The binder covers a patch of strands and loops on Heart Stopper, an L18 ribosomal protein from flowering plants (Mesangiospermae). This surface mixes exposed phenylalanines and small polar side chains with many arginines and lysines, and a 90-residue minibinder lays its first two helices across it.

Target sequence: MEPFTLDVFISKRFVSASVTHRVTCRQVAVAGTNSKDIKAVLRSRSDIPACLAIGRILAERGREGDVYTASYTRRERGKFEGKIRAVVQSLFDNGIDIKVYLD

Starting binder: NGVELSEGALLRLARSLKRYHMEQVEEVMKEGDEEDRRKMHNHVKEHLLRIKRKISERSLRRLGERVLAQPESPAAKRMLRRVLEEVYAN

The two are predicted to dock like this:
Amino acid sequence: MEPFTLDVFISKRFVSASVTHRVTCRQVAVAGTNSKDIKAVLRSRSDIPACLAIGRILAERGREGDVYTASYTRRERGKFEGKIRAVVQSLFDNGIDIKVYLD
Amino acid sequence: NGVELSEGALLRLARSLKRYHMEQVEEVMKEGDEEDRRKMHNHVKEHLLRIKRKISERSLRRLGERVLAQPESPAAKRMLRRVLEEVYAN
Repeated sequence: MEPFTLDVFISKRFVSASVTHRVTCRQVAVAGTNSKDIKAVLRSRSDIPACLAIGRILAERGREGDVYTASYTRRERGKFEGKIRAVVQSLFDNGIDIKVYLD
Repeated sequence: NGVELSEGALLRLARSLKRYHMEQVEEVMKEGDEEDRRKMHNHVKEHLLRIKRKISERSLRRLGERVLAQPESPAAKRMLRRVLEEVYAN
């Protein structure tokens, strides 16, 4: 059982994600395209490149908190599959192993 | 019953919610449409429900008071109040 979970929020306006400790429910690392520093370097706040950037940044911040694995439970399939997949793939490519479950 | 949180644990949990959820609530209430607001409401509610299952009712109420004070705008506070009411009633 992974000690951390990945939580992702995607809307037309922005993408955000956190690594959350399963037991305490504290977000130990967060990243979102609504933050000032990330917003300043992105052309768009909710496209595929934005999702990849969020995954990369979250992986960096997760490692600073000693996070190397997390679980993600997919609740539904739909039009956001590409964006969610991009966030998850980016985390994996940048050193956080994500175990994906379908609920 | 769930765990009674120390003041330090309560503050750390509230601070993490501020860093992640409350800033997003402000953005959504300011610039989002009805779909964005509904999604954010459910996103915050789901997280608070996870917390509810792990801590005592007293600690949940103390957390709710701190969380409700976090957003600045009246619209964000109203949304968060509705979320908390649903969490408490669940």

Every structure and binding effect here comes from computation, with nothing measured. Each candidate is built on the parent sequence, meaning the best design so far, and its replacements carry forward only if it improves on that parent. Replacements always refer to the binder.

## Candidate 1

Does D36W leave binding unchanged?

Result: No, predicted binding goes down sharply. Binder D36, on helix 2, only grazes target F9, S11, K12 and R13. With tryptophan there, the binder has no reliable placement. A bulky, neutral ring plausibly suits this basic loop less well than an acid does.

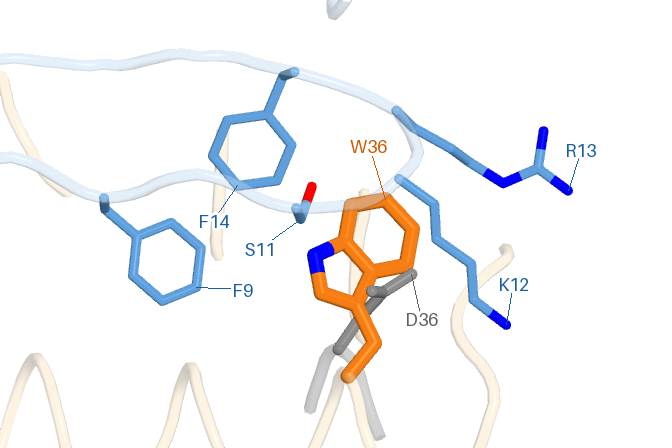
D36W is shown near target F9, S11, K12 and R13, with the old side chain gray, the new one orange and target residues blue. These views use one predicted model apiece and draw its polar contacts as dashes; the description keeps to bonds found in a majority of the models.

## Candidate 2

Could R12D+Y20I+R50H give the binder a tighter hold?

Result: No, the modelled hold is far looser. In the parent sequence, binder R12 lies against target R26, binder Y20 spreads over target S16, A17, S18, Q27 and V30, and binder R50 forms a salt bridge with target D7. No dependable complex emerges. Losing the broad ring or the charge pair could be responsible, but neither is tested alone.

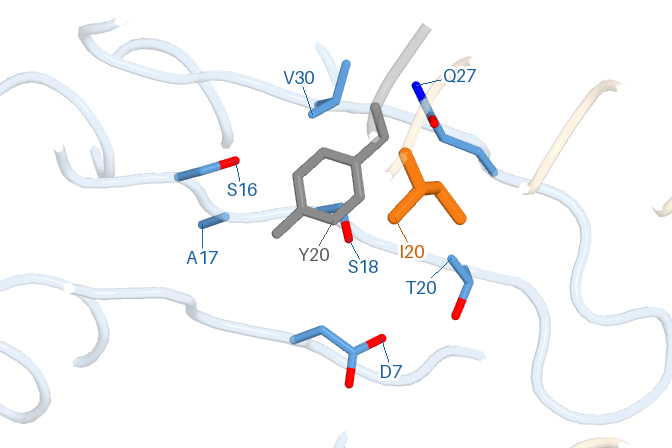
Y20I is shown with target S16, A17, S18, Q27 and V30.

## Candidate 3

Does D36Q+H43V+H47Q compromise binding?

Result: Yes, computed binding is badly compromised. On helix 2, Q36 reaches target F9 and the I10 backbone, but V43 only skims F9. Binder Q47 loses the histidine's hydrogen bonds to target Q27 and the C25 backbone. The whole binder shifts, so the blame is hard to assign.

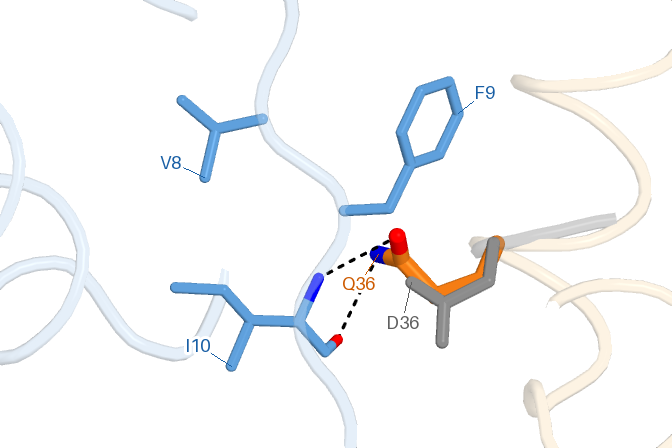
D36Q appears by target F9 and I10, with the old binder laid onto the new pose.

## Candidate 4

Imagine the parent sequence carrying H43W+H47W. How would its affinity compare?

Result: Predicted affinity is much lower. Binder W43 keeps target F9 and adds target S16, while binder W47 keeps the hydrogen bond to the target's C25 backbone but loses the one to Q27. Binder S16 and R19 also give up hydrogen bonds to target Q27, suggesting that the large rings disturb the neighbouring helix.

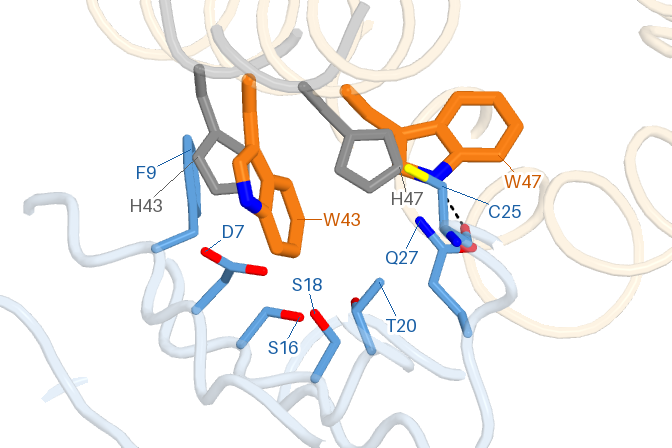
H43W+H47W is shown with target F9, S16, C25 and Q27.

## Candidate 5

Which binds more strongly, E27P+H43V or the parent sequence?

Result: The candidate is predicted to be stronger. On helix 1, E27 rests on target F14 and pairs with target R45, whereas P27 sits against target N34. On helix 2, V43 makes lighter contact with target F9 than histidine does. Binder V28 now reaches F9 and binder D36 hydrogen-bonds to target S11, although binder Y20 leaves target S16 and A17.

Proline can bend a helix and may reseat this one, but the credit belongs to the pair. Both replacements carry forward.

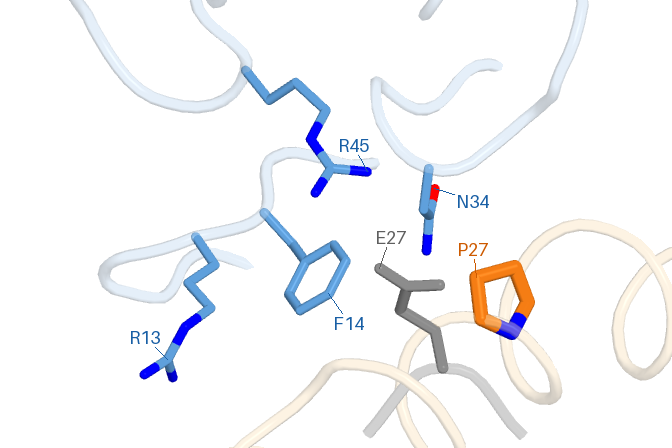
E27P is shown with target F14, N34 and R45.

## Candidate 6

Can we order L13Y+I51F without worrying about losing binding?

Result: No, binding is expected to drop steeply. Binder L13 leans on target R26, and binder I51 on target C25. With aromatics at both positions the complex becomes uncertain, perhaps because there is little room around this target loop.

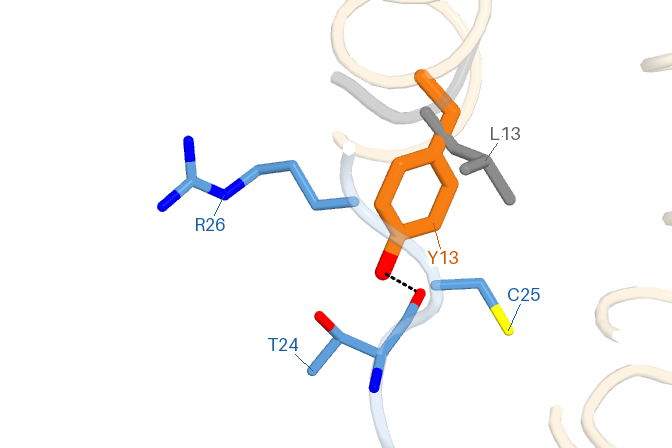
L13Y is shown beside target T24, C25 and R26.

## Candidate 7

Does binding stay the same with L13I+E46Y+R50A?

Result: No, computed binding falls a long way. Binder I13 contacts target C25 instead of R26, and binder Y46 settles against target R75. Binder A50 has no lasting contact, so the salt bridge to target D7 disappears. The new packing may be poor compensation, though the three effects cannot be separated.

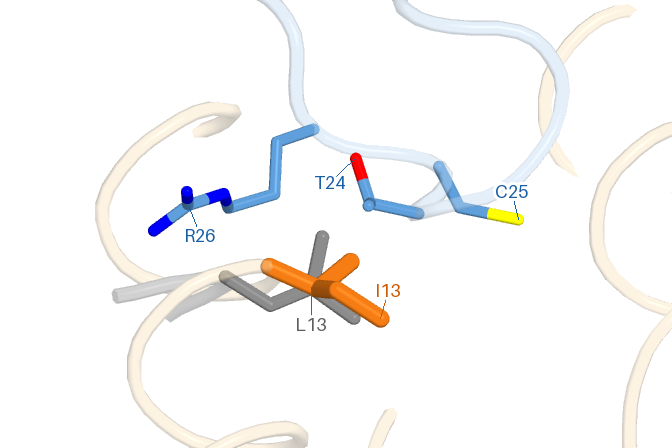
L13I is shown beside target T24, C25 and R26.

## Candidate 8

Could L13G tighten the binder's grip?

Result: No, the predicted grip is much looser, and no trustworthy arrangement is found. Glycine removes the side chain that meets target R26 and also tends to destabilize helices. This lone replacement suggests that the leucine matters, for packing, for supporting helix 1, or both.

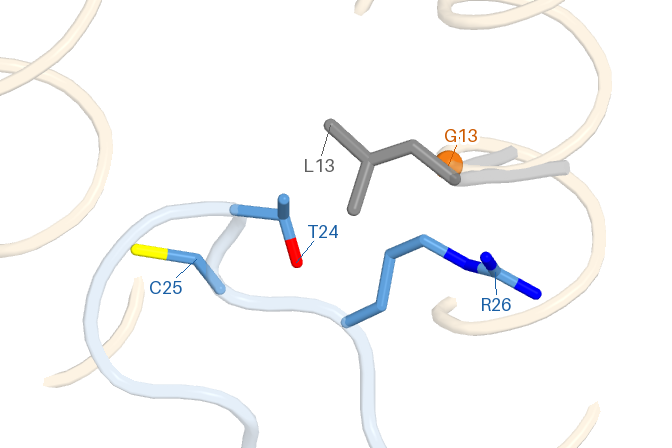
L13G is shown beside target T24, C25 and R26.

## Candidate 9

Would you say S16Q+Q24H+K39V compromises binding?

Result: Yes, severely, according to the prediction. In the parent sequence, binder S16 hydrogen-bonds to target Q27, binder Q24 touches target V30 and hydrogen-bonds to target N34, and binder K39 lies on target F9. The candidate cannot be placed with confidence. Its reshaped polar side chains may miss their partners, but no single culprit is identified.

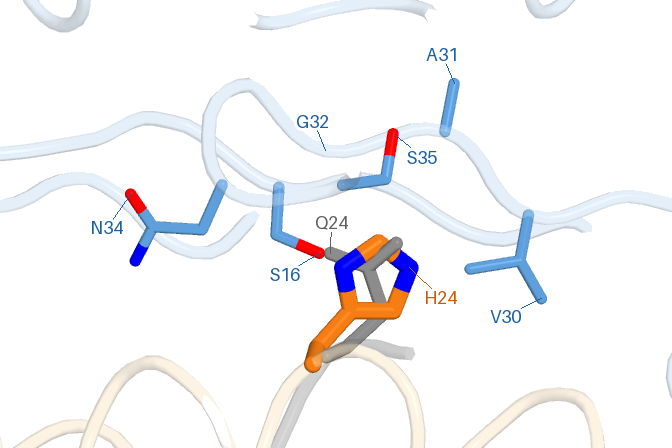
Q24H is shown with target S16, V30 and N34.

## Candidate 10

Picture a binder differing from the parent sequence only by R12Y+V28M+I51V. Where would its affinity stand?

Result: Its modelled affinity is far lower. Binder Y12 still meets target R26, now without a like charge, binder M28 still covers target F9 and F14, and binder V51 still touches target C25. The contacts do not explain this loss.

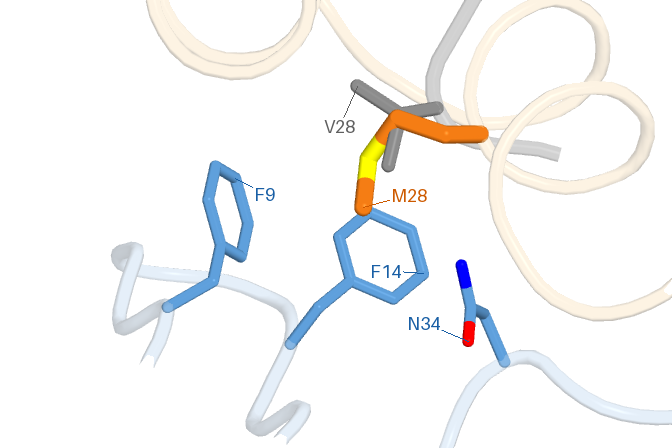
V28M is shown with target F9, F14 and N34.

## Candidate 11

Set S16D against the parent sequence: which binds more strongly?

Result: The candidate comes out stronger in the prediction. Serine at this helix 1 position hydrogen-bonds to the side chain and backbone of target Q27. Aspartate keeps the backbone bond, nestles against target R26 and Q27, and forms a salt bridge with R26.

That charge pairing probably drives the gain, even though binder R19 and H47 lose hydrogen bonds to the target backbone. S16D joins the parent sequence.

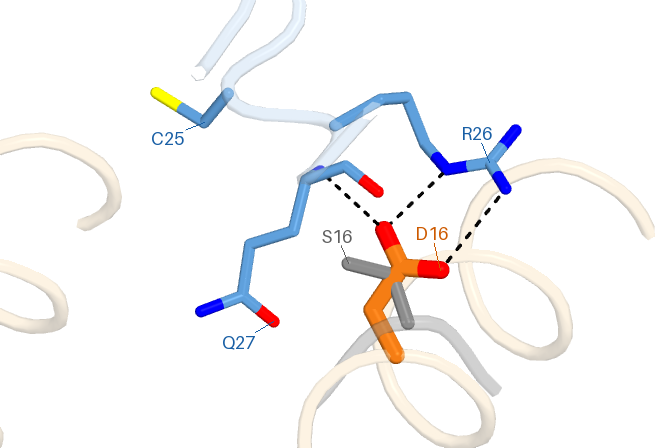
S16D is shown with target C25, R26 and Q27.

## Candidate 12

Is V28Y+M40L safe to order if we want to keep binding?

Result: No, a large drop is predicted. Binder V28 contacts target F9 and F14, and binder M40 also rests on F9. The candidate finds no convincing position on the target. Tyrosine may overfill this hydrophobic cluster, or branched leucine may fit less readily than flexible methionine.

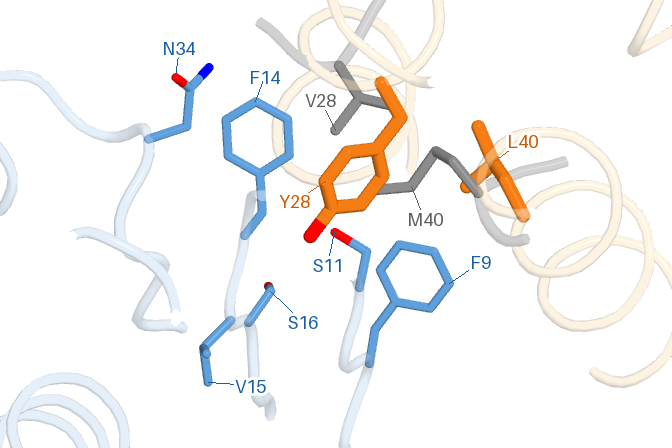
V28Y+M40L is shown with target F9 and F14.

## Candidate 13

Does K39L leave binding unchanged?

Result: Yes, predicted binding is about the same. Binder K39 lies along target F9 and hydrogen-bonds to the target's I10 backbone. Leucine keeps only the packing, which suggests that the lysine's hydrocarbon stretch does much of its work. With no clear gain, the parent sequence retains lysine.

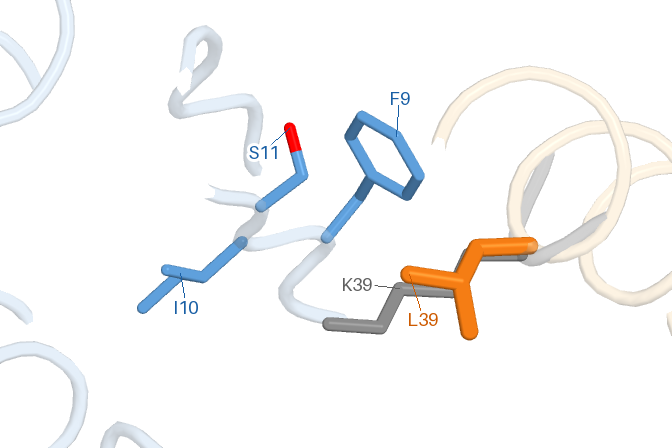
K39L is shown with target F9, I10 and S11.

## Candidate 14

Might D16N+D36N hold the target more tightly?

Result: No, the computed hold is far weaker. Both acids become neutral amides of similar size. Binder N16 loses the salt bridge to target R26 and bonds to the target's T24 backbone, while binder N36 trades target S11 and F14 for F9 and the I10 backbone. The binder moves, implying that negative charge at one or both positions helps set its placement.

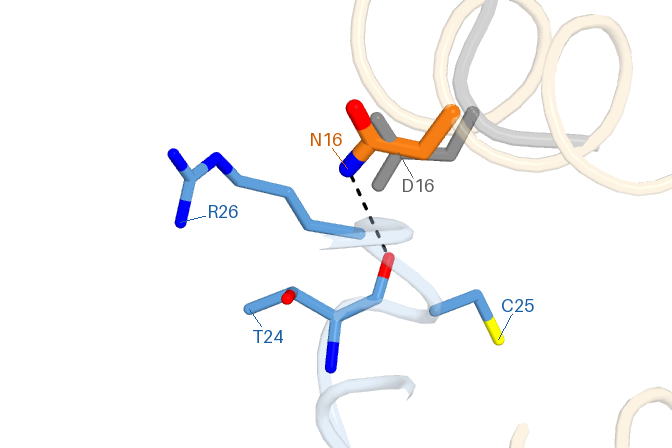
D16N appears by target T24, C25 and R26, with the old binder overlaid on the new pose.

## Candidate 15

Is binding compromised by R12Y+D36T+H47T?

Result: Yes, modelled binding suffers greatly. Binder Y12 hydrogen-bonds to target R26, binder T36 leaves target S11 and F14 for F9 and I10, and binder T47 keeps target C25 but loses Q27. The binder shifts again. Glutamine, asparagine and threonine at binder position 36 all end up at the target's I10 backbone, hinting at a shared cause, though each comes with other replacements.

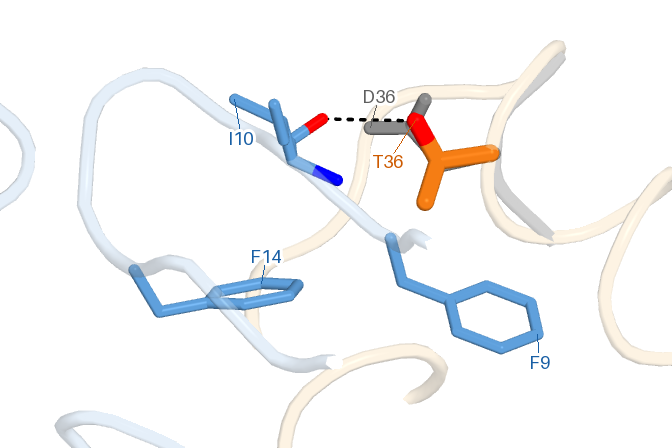
D36T appears by target F9, I10 and F14, with the old binder overlaid on the new pose.

## Candidate 16

Suppose the only changes are D16L+P27D+E31D. How would affinity compare with the parent sequence?

Result: Expected affinity is much lower, and the bound arrangement is unresolved. Leucine cannot reproduce the salt bridge from binder D16 to target R26, and the proline against target N34 is gone. Shortening binder E31 may also strain its salt bridges to target K39 and R45. Any of these could contribute.

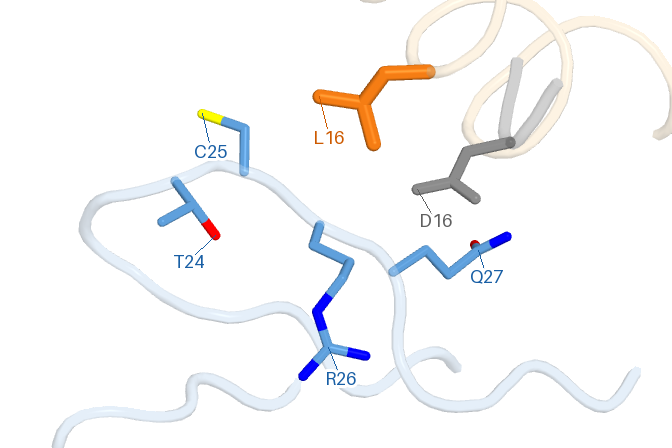
D16L is shown with target C25, R26 and Q27.

## Candidate 17

Between A14V+V28I+D36E and the parent sequence, which is the stronger binder?

Result: The prediction favors the candidate. Binder position 14, on helix 1, makes no consistent target contact before or after. Binder I28 keeps target F9 and F14 with a slightly larger side chain. Binder E36 retains the hydrogen bond to target S11 and the contact with F14, adding packing on S11 and a hydrogen bond to the target's R13 backbone.

Longer reach with the same charge and fuller hydrophobic packing are both plausible reasons, and neither is isolated. All three replacements carry forward.

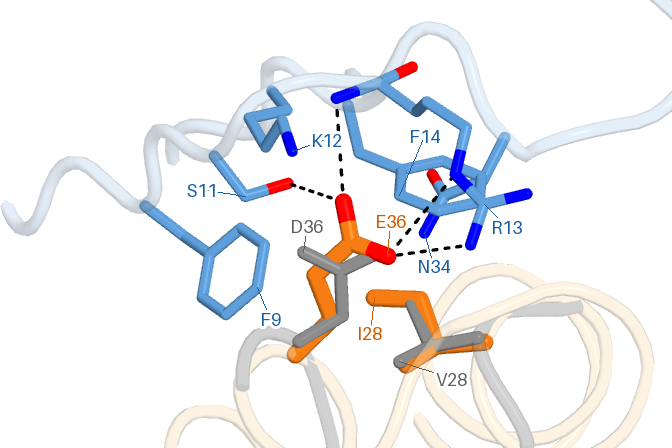
V28I+D36E is shown with target F9, S11, R13 and F14.

## Candidate 18

Can we order E23M+K54Y and count on keeping binding?

Result: No, binding is predicted to fall heavily. Binder E23 only brushes target N34 and S35, as binder K54 does target R22, V23 and C25. Yet replacing these charges with more hydrophobic groups leaves no credible complex. Such faint contacts do not account for the loss.

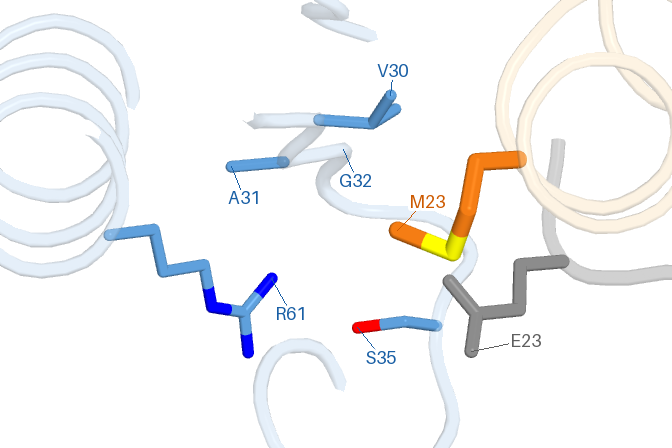
E23M is shown near target V30, A31, G32, S35 and R61.

## What the target wants

The best design is candidate 17, which carries A14V+S16D+E27P+V28I+D36E+H43V and is predicted to bind far better than the start.

Final binder: NGVELSEGALLRLVRDLKRYHMEQVEPIMKEGDEEERRKMHNVVKEHLLRIKRKISERSLRRLGERVLAQPESPAAKRMLRRVLEEVYAN

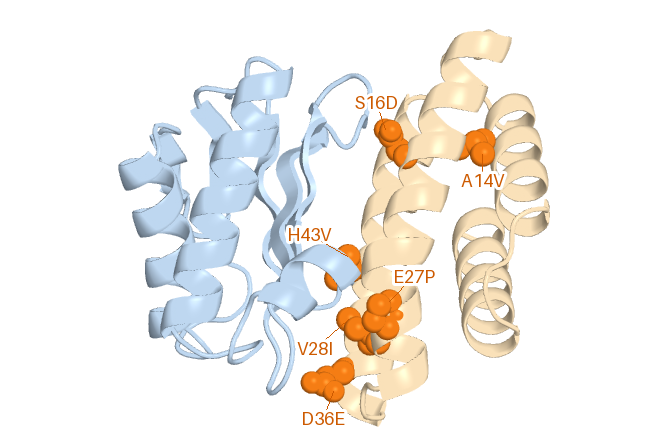
The final complex shows the target in pale blue and the binder in pale orange, with side chains that differ from the start as orange spheres.

The predictions favor acids facing the target's basic loops. The clearest case is aspartate at binder position 16, paired with target R26. Glutamate at binder position 36, beside target S11 and R13, has less direct support. The final model also pairs binder E31 with target K39 and R45, binder E35 with target K79, binder E46 with target R75, and binder R50 with target D7.

Around target F9 and F14, they favor moderately sized nonpolar side chains: binder I28, M40 and V43, with lysine or leucine at position 39. Binder P27, favored together with V43, meets target N34. Along target C25 to V30, they support keeping the binder's aliphatic L13 and I51, its Y20 and H47 rings, and its polar Q24.

They argue directly against glycine at binder position 13 and tryptophan at 36. From combined replacements, they also caution against neutralizing 16 or 36, removing R50, adding large aromatics at 13, 28, 43, 47 or 51, and assuming that peripheral charges such as binder E23 and K54 are free to change.